# Nanobody design against an Actinomycetes Dabb family protein

Target, a Dabb family protein from Actinomycetes: MSIRHIVLFKFRSGVTWADPRVAEAARMSKSHGQHIDEIQEWWAGPDVYRRDNSYDFAVMGLFADHDALSRYQAHPHHQKGTVLWRELATWIVLDLDEERARQETS

Starting nanobody, numbered sequentially along the chain: QVQLQESGGGLVQAGGSLRLSCAASAALFSRYTMGWYRQAPGKERAAAAAATSDGDTYAADSVKGRFTISRDNAKNTVYLQMNSLKPEDTAVYYCAAFRYYDSVQTYWGQGTQVTVSS

Here is the predicted structure of the unmutated complex.
């Protein structure tokens, strides 16, 4: 079962894209796809619509199975990303069954 | 439950060095990501350096080449060696512990003051 991994980041009060710490954290997160072999697909980028309930930044990954996702989460490169984000943002996670989520009929 | 105690802060001249220590009271200390965060006057607390549970290390761009984190899992202790200190390194330094998958729970020490005079 392939897993679509989605993470949404909300900046803490007073934190903006002008903060060089945010640029460093986002760069680290974007680079996960080049450093973590378990990642099959990787996207990262800011929210552009900017409604009241918008988050600020997202990553999305594709993983072959639950074990691959678990190895990614424990990977040192991912852990470094969590260090950078911890005082800049909060985040929430959603993990989908990729094949089931693609189906349009019941 | 994790309790953290920092030590080694103080007053130092620019260009000088300090070594911070953080003693942890934690079962399974080796499984935690350990970090040093700092809060300069009028600024938000920010990551300075970290040691992953696998023993890899990270230093923020502002301190890279000057600060080195290390951990001793046998002593449940993490260290921050700070060299070539600058007045802008003046801050309260906090030891932190967390599991990389836990977006909510961070354990913090009380902080130790580092003051770098020109």
């Amino acid at each position: 079962m392939s897993i679509r991994h989605i993470v949404l980041f909300k900046f803490r009060s007073g934190v903006t894209w002008a903060d060089p710490r945010v640029a460093e954290a986002a760069r680290m997160s974007k680079s996960h796809g080049q450093h973590i072999d378990e990642i099959q697909e990787w996207w990262a980028g800011p929210d552009v619509y900017r409604r009241d309930n918008s988050y600020d930044f997202a990553v999305m990954g594709l993983f072959a199975d639950h074990d691959a996702l678990s190895r990614y989460q424990a990977h040192p490169h991912h852990q470094k990303g969590t260090v950078l984000w911890r005082e800049l943002a909060t985040w929430i996670v959603l993990d989908l069954d990729e094949e089931r989520a693609r189906q349009e009929t019941s | 439950q994790v309790q953290l105690q920092e030590s080694g802060g103080g007053l130092v001249q620019a260009g000088g060095s300090l070594r911070l220590s953080c003693a942890a009271s934690a079962a399974l200390f080796s499984r935690y990501t350990m970090g040093w965060y700092r809060q300069a006057p009028g600024k938000e607390r920010a990551a300075a350096a970290a040691a992953t549970s696998d023993g890899d290390t990270y230093a923020a761009d502002s301190v890279k080449g000057r600060f080195t984190i290390s951990r001793d899992n046998a002593k449940n202790t993490v260290y921050l060696q700070m060299n070539s200190l600058k007045p802008e390194d003046t801050a309260v330094y906090y030891c932190a512990a967390f599991r990389y998958y836990d977006s909510v729970q961070t354990y913090w020490g009380q902080g130790t003051q580092v003051t770098v005079s020109s």

All structures here, and all judgments of how a mutation affected binding, were computed rather than measured.

## CDR2 and its neighbouring loops

In round 1, A59->R in the binder's CDR2 was predicted to be harmful. A59 had no lasting contact with the target, yet the arginine variant could not be placed reliably. The contacts did not explain this, and the starting design remained the parent sequence.

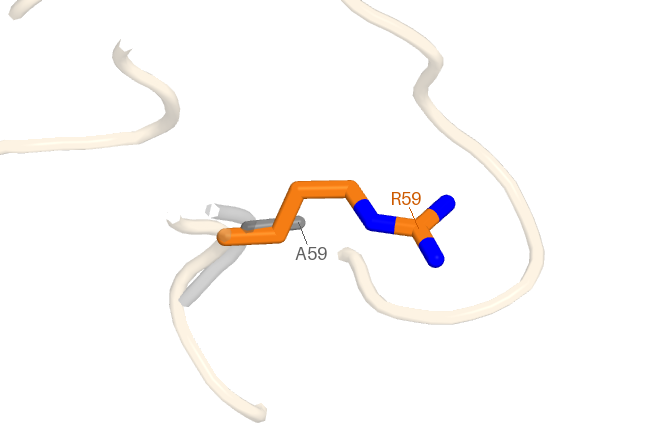
A59->R overlaid on the parent pose, with the old side chain gray, the new one orange and no target residue (blue in these close-ups) near enough to draw. Each close-up shows one of several predicted models, with close polar atoms joined by dashes; a bond that most other predictions lack is treated as absent in the text.

Round 2 combined S53->T, D54->E and Y58->N in CDR2 with Y100->H in CDR3, and was predicted to be very harmful. S53 had hydrogen-bonded to target Q79, and D54 had rested on target P76. Y58 had touched the target's E24, M28, K80 and L84, and Y100 its Q73, A74 and Q79. No dependable complex emerged. Shrinking two tyrosines may have cost packing, but no mutation could be singled out.

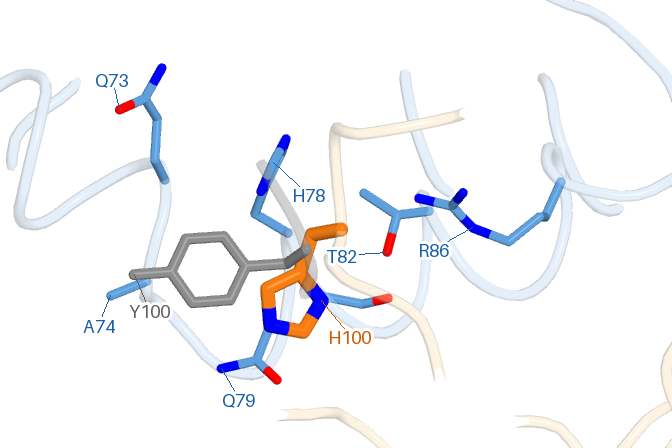
Y100->H overlaid on the parent pose, near target Q73, A74, H78, Q79, T82 and R86.

Round 3 paired S53->Y with the CDR3 mutations F98->Y, V104->R and Q105->P, a set predicted to be strongly harmful. Binder F98 had lain against the target's T82, V83 and R86, while V104 and Q105 only grazed R86. The variant's position was uncertain, and any of the four could have contributed.

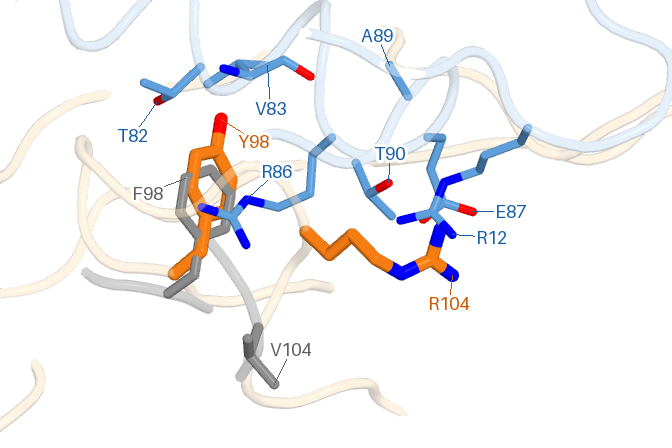
F98->Y and V104->R overlaid on the parent pose, near target R12, T82, V83, R86, E87, A89 and T90.

S53->R alone, in round 4, was predicted to be harmful. Serine had made hydrogen bonds to target Q79 through both backbone and side chain, whereas arginine gave no trustworthy pose. A positive charge may be unwelcome on a helix that already carries the target's K80 and R86.

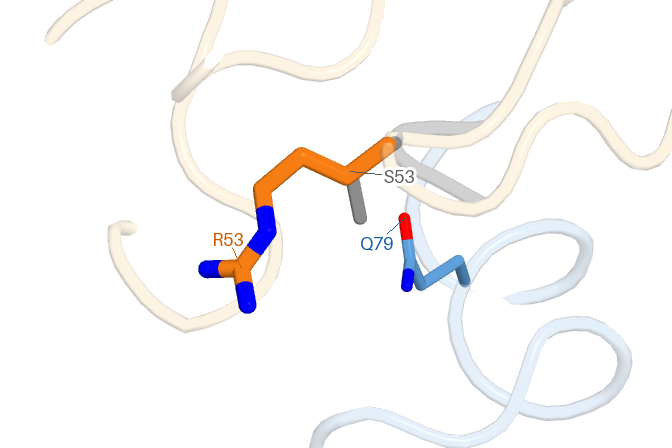
S53->R beside target Q79.

In round 5, S53->Y, D56->S, R99->I and Y100->N were together predicted to be very harmful. The set removed the charge that paired binder D56 with target K80, and the Y100 ring that covered target Q73, A74 and Q79. R99 had only brushed target R86. Either loss might account for the unsettled complex, though neither was isolated.

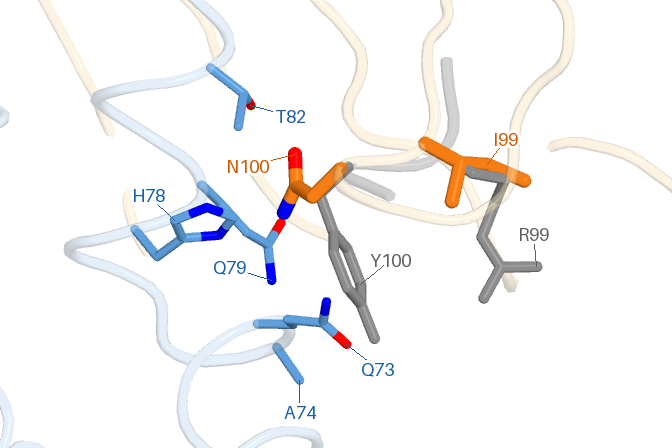
Y100->N and R99->I overlaid on the parent pose, near target Q73, A74, H78, Q79 and T82.

## Side chains facing target V83 and R86

Round 6 tested A50->Y in CDR2, which was predicted to be severely harmful. The alanine's methyl group had sat directly against target V83, and with tyrosine no clear binding mode was found. There was probably no room for a larger side chain.

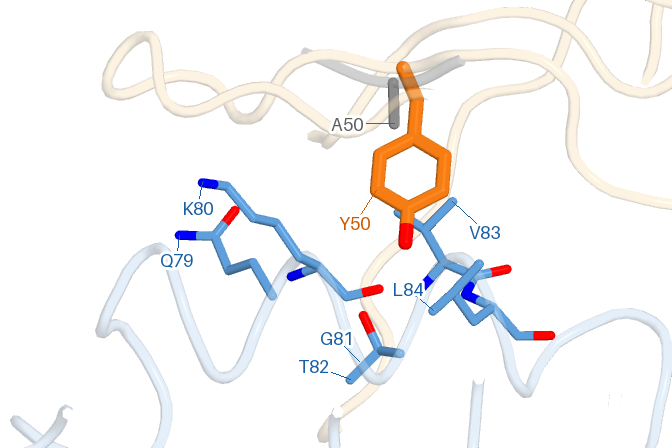
A50->Y overlaid on the parent pose, near target Q79, K80, G81, T82, V83 and L84.

F98->V, in round 7, was predicted to be harmful. The phenyl ring had spanned the target's T82, V83 and R86, and the valine variant could not be positioned with confidence. Valine is also hydrophobic, so the ring's reach and flat shape likely mattered.

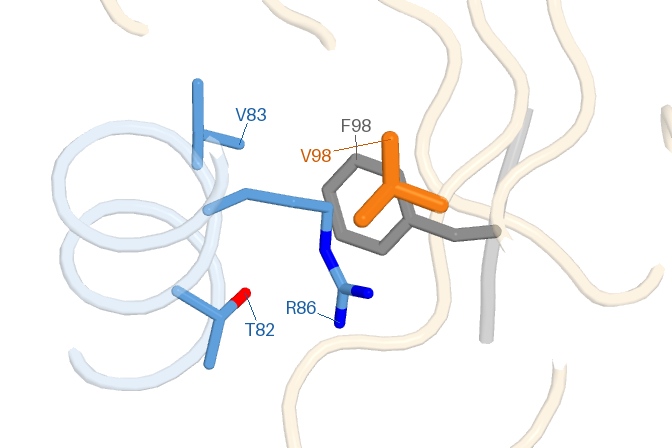
F98->V overlaid on the parent pose, near target T82, V83 and R86.

Round 8 brought T33->N in CDR1 together with D102->R, V104->A and T106->G in CDR3, and was predicted to be highly harmful. T33 had hydrogen-bonded to target Q79. D102 had made a backbone hydrogen bond to target R86, on which T106 also leaned. The pose became unreliable, perhaps partly from the charge reversal near that arginine, though the four effects could not be separated.

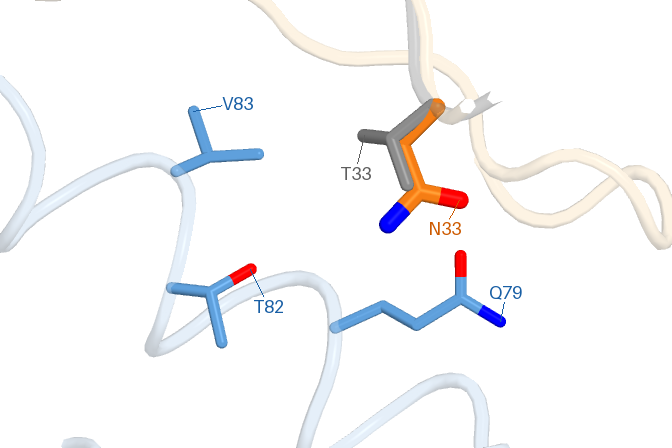
T33->N overlaid on the parent pose, near target Q79, T82 and V83.

For round 9, T106->R was predicted to be very harmful. The compact threonine had fitted against target R86, and its replacement left no convincing complex. A long, positive side chain may have both crowded and repelled the target's arginine.

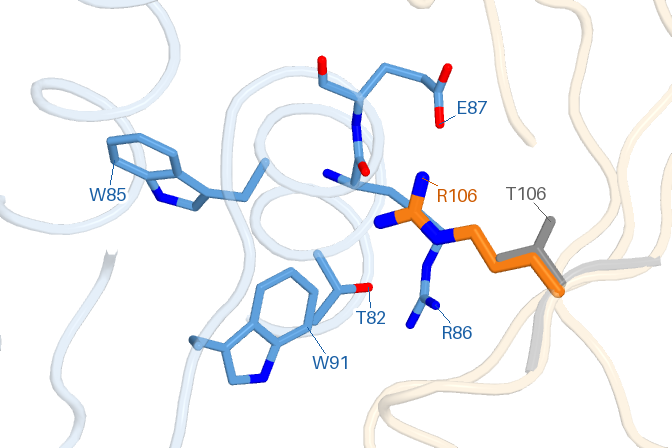
T106->R overlaid on the parent pose, near target T82, W85, R86, E87 and W91.

## Position 58 and CDR3

In round 10, Y58->F was predicted to be helpful, and the variant became the parent sequence. Tyrosine had hydrogen-bonded to target E24 and touched M28, K80 and L84. Phenylalanine lacks the hydroxyl and lay against the target's K80 and V83 instead. In the binder's framework, Y37, K43 and E44 gained contacts with target V83, R21 and V15 respectively. Hydrogen bonds from binder S53 to target Q79 and from binder R45 to target R21 disappeared. A wholly nonpolar ring apparently suited V83 and the hydrocarbon stem of K80 well enough to outweigh those losses.

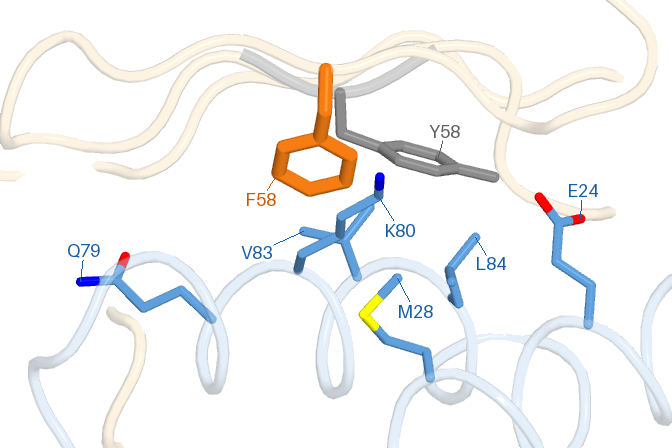
Y58->F among target E24, M28, Q79, K80, V83 and L84.

Round 11 applied F58->W, R99->Q, Y100->S and S103->G, with a result predicted to be strongly harmful. It enlarged the ring facing target K80 and V83, removed the ring facing Q73, A74 and Q79, and stripped the side chain from the position touching target W91. No reliable pose remained, and the cause could not be narrowed to one site.

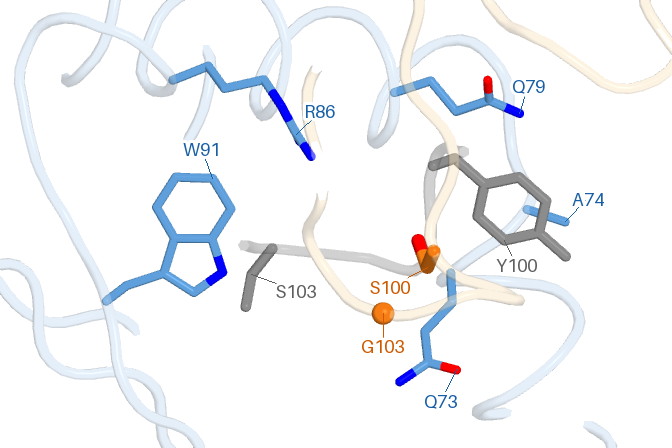
Y100->S and S103->G overlaid on the parent pose, near target Q73, A74, Q79, R86 and W91.

F98->S, in round 12, was predicted to be very harmful. Phenylalanine had covered target V83 and R86. With serine the nanobody adopted another pose, in which position 98 merely skimmed the target's P20, R21 and E24. This suggested that the ring helped hold the original orientation.

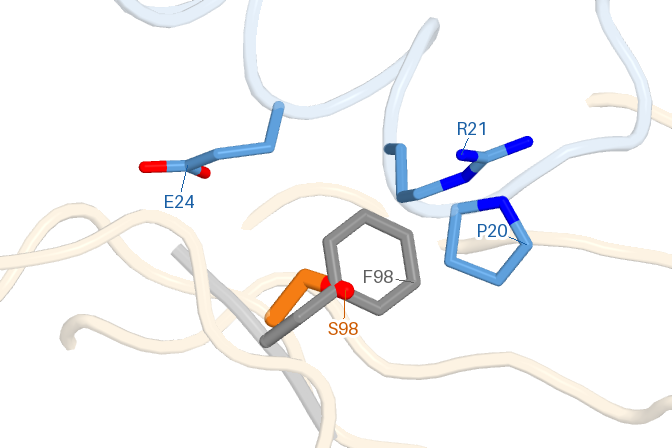
F98->S near target P20, R21 and E24, with the parent overlaid on the variant's pose.

## Positions 50, 98 and 102

Round 13 made A50->V, predicted to be highly harmful. Valine added just two carbons where alanine met target V83, yet the binding mode became uncertain. Together with the tyrosine result, this pointed to a very tight space.

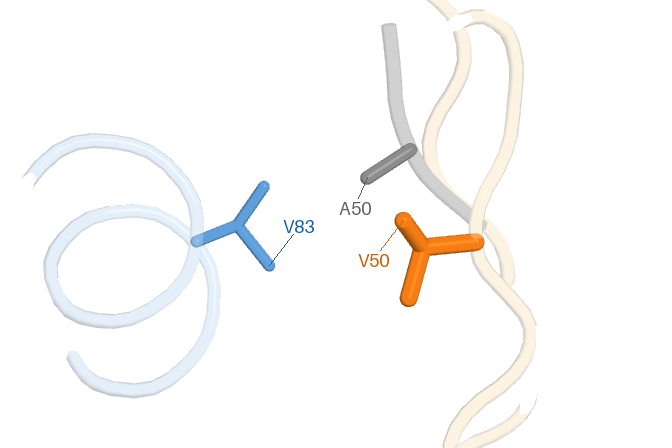
A50->V beside target V83.

In round 14, F98->Y was also predicted to be very harmful. One hydroxyl on the ring facing target V83 and R86 was enough to leave the complex poorly defined. Since valine and serine had fared badly too, the site seemed to need a full ring without an added polar tip.

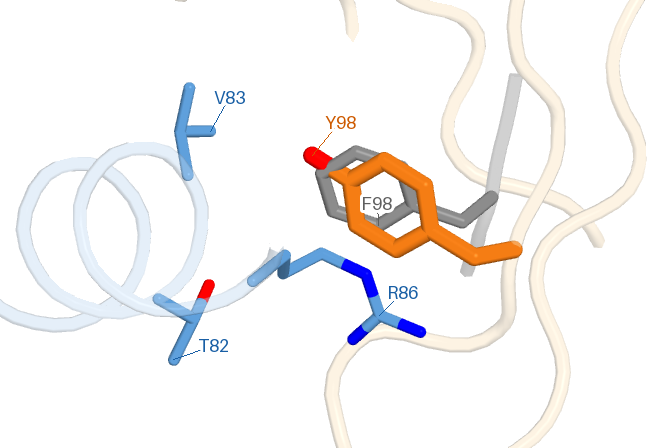
F98->Y beside target T82, V83 and R86.

D102->E, in round 15, was predicted to be harmful. The longer side chain kept the charge, and the backbone hydrogen bond to target R86 survived. Binder S53 regained its bonds to target Q79 and T52 touched target P76, but the framework's K43 and E44 lost their contacts with target R21 and V15. The nanobody may have tilted unfavorably, though the contacts gave no clear reason.

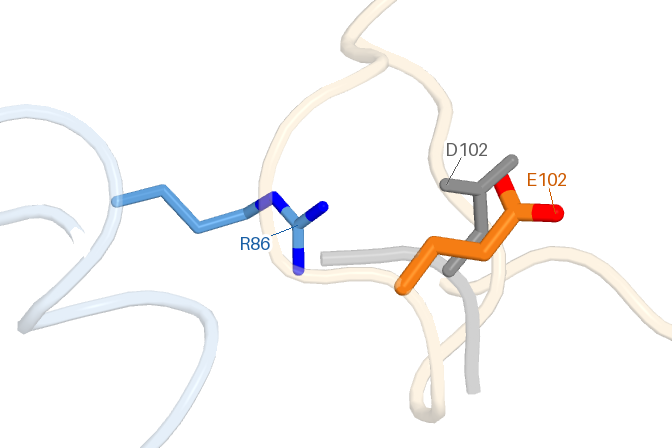
D102->E beside target R86.

## The CDR2 turn and the end of CDR3

Round 16 introduced D54->G, which was predicted to be helpful and was carried into the parent sequence. Aspartate had only grazed the target's A74, P76 and Q79, and glycine made no persistent contact. Binder F58 moved onto target P76 and Q79, while it and Y37 left target V83. The benefit was probably indirect: glycine may ease the turn, and it removes an unpaired charge from the interface edge.

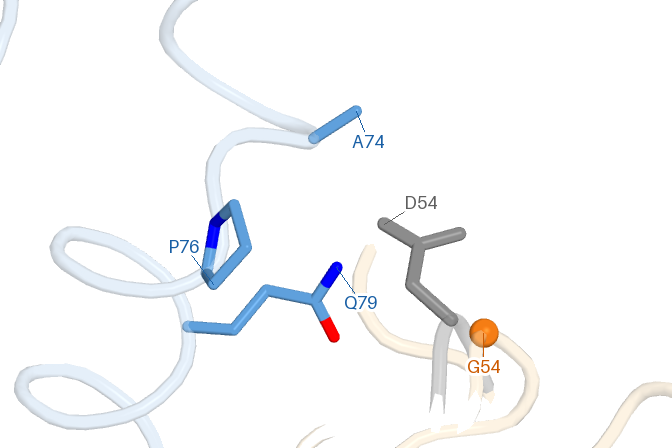
D54->G near target A74, P76 and Q79.

In round 17, Q105->K was predicted to be harmful. Both residues made the same backbone hydrogen bond to target R86, so the contacts did not account for the drop.

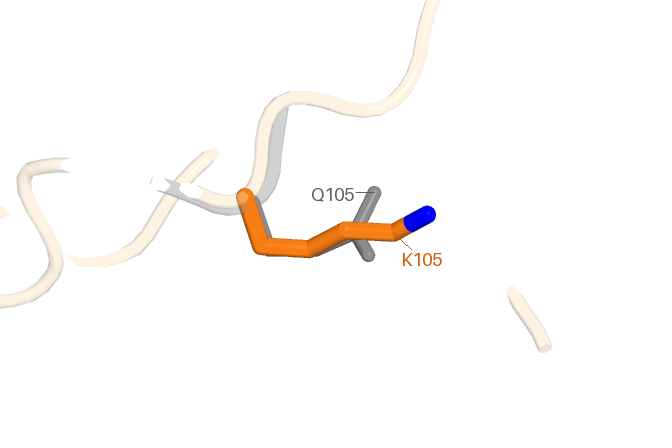
Q105->K, with no target residue near enough to draw.

Round 18 combined T52->I, S53->Y, V104->R and Q105->K. The set was predicted to be helpful, and all four entered the parent sequence. Where T52 had touched only target Q79, isoleucine reached P76, Q79 and K80. Y53 made a backbone hydrogen bond to Q79 that serine had by then lost. Binder D56 formed a salt bridge with target K80, and F58 shifted from target P76 and Q79 to V83 and L84. R104 stayed peripheral, and K105 kept the backbone bond to target R86. Better CDR2 packing was a plausible explanation, especially as Q105->K alone had been predicted to be harmful, but no single mutation could be credited.

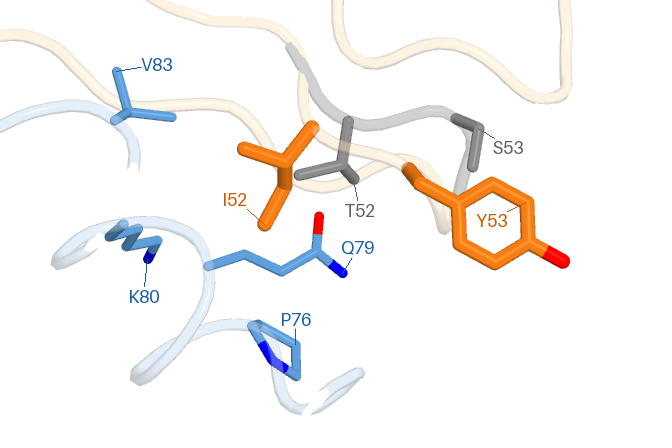
T52->I and S53->Y among target P76, Q79, K80 and V83.

Round 19 tested the reversion F58->Y, predicted to be severely harmful. Phenylalanine had nestled against the target's K80, V83 and L84. With tyrosine the nanobody took a different pose, placing the ring on target A18, D19 and P20. The starting design had accommodated tyrosine, so the remodelled CDR2 may have left less room for its hydroxyl.

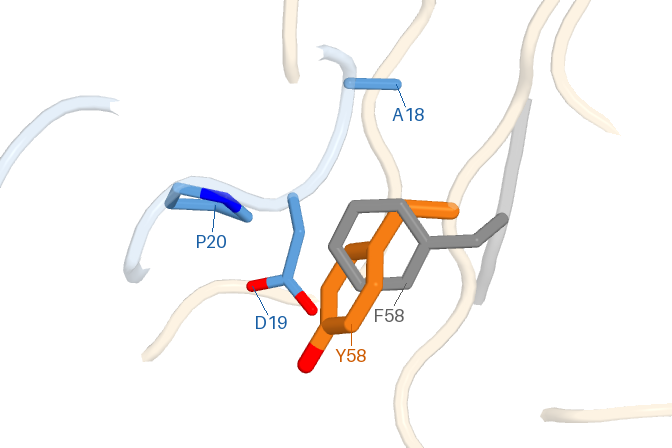
F58->Y near target A18, D19 and P20, with the parent overlaid on the variant's pose.

## The whole complex

The best design came from round 18 and carried T52->I, S53->Y, D54->G, Y58->F, V104->R and Q105->K. It was predicted to be far better than the start, with a confidently modelled interface.

Final nanobody: QVQLQESGGGLVQAGGSLRLSCAASAALFSRYTMGWYRQAPGKERAAAAAAIYGGDTFAADSVKGRFTISRDNAKNTVYLQMNSLKPEDTAVYYCAAFRYYDSRKTYWGQGTQVTVSS

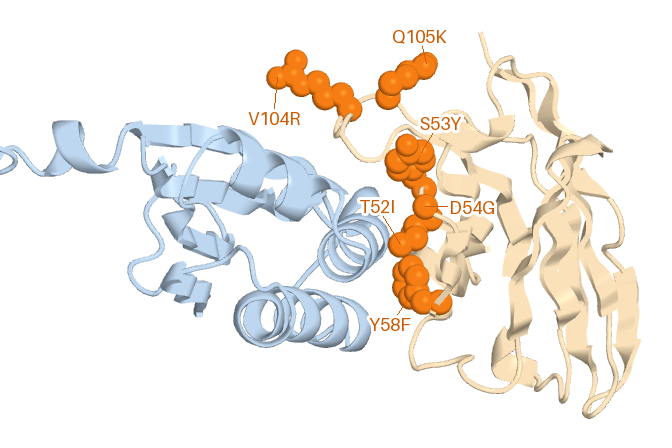
The final complex, with the target pale blue, the binder pale orange and side chains that differ from the start as orange spheres.

## What this target wants from a binder

The predictions favored close, largely nonpolar packing along the target's helical stretch from P76 to E87. That meant alanine at binder position 50 against target V83, and phenylalanine at 58 against K80, V83 and L84 and at 98 against R86. Isoleucine at 52 and glycine at 54 accompanied this arrangement, while binder Y100, never mutated alone, covered target Q73, A74 and Q79.

Polar contacts surrounded that core in the model. Binder D56, R45 and D61 formed salt bridges with target K80, E87 and R27 respectively, and the framework's Y37 and W108 also lay against target E87. CDR3 held target R86 through hydrogen bonds from positions 102, 105 and 106, with aspartate preferred to glutamate at 102.

The predictions disfavored extra bulk at binder position 50, a smaller side chain at 98, a hydroxyl on either key phenylalanine, and arginine at 53, 59 or 106. The gains they supported all included changes to CDR2 and left A50 and F98 intact.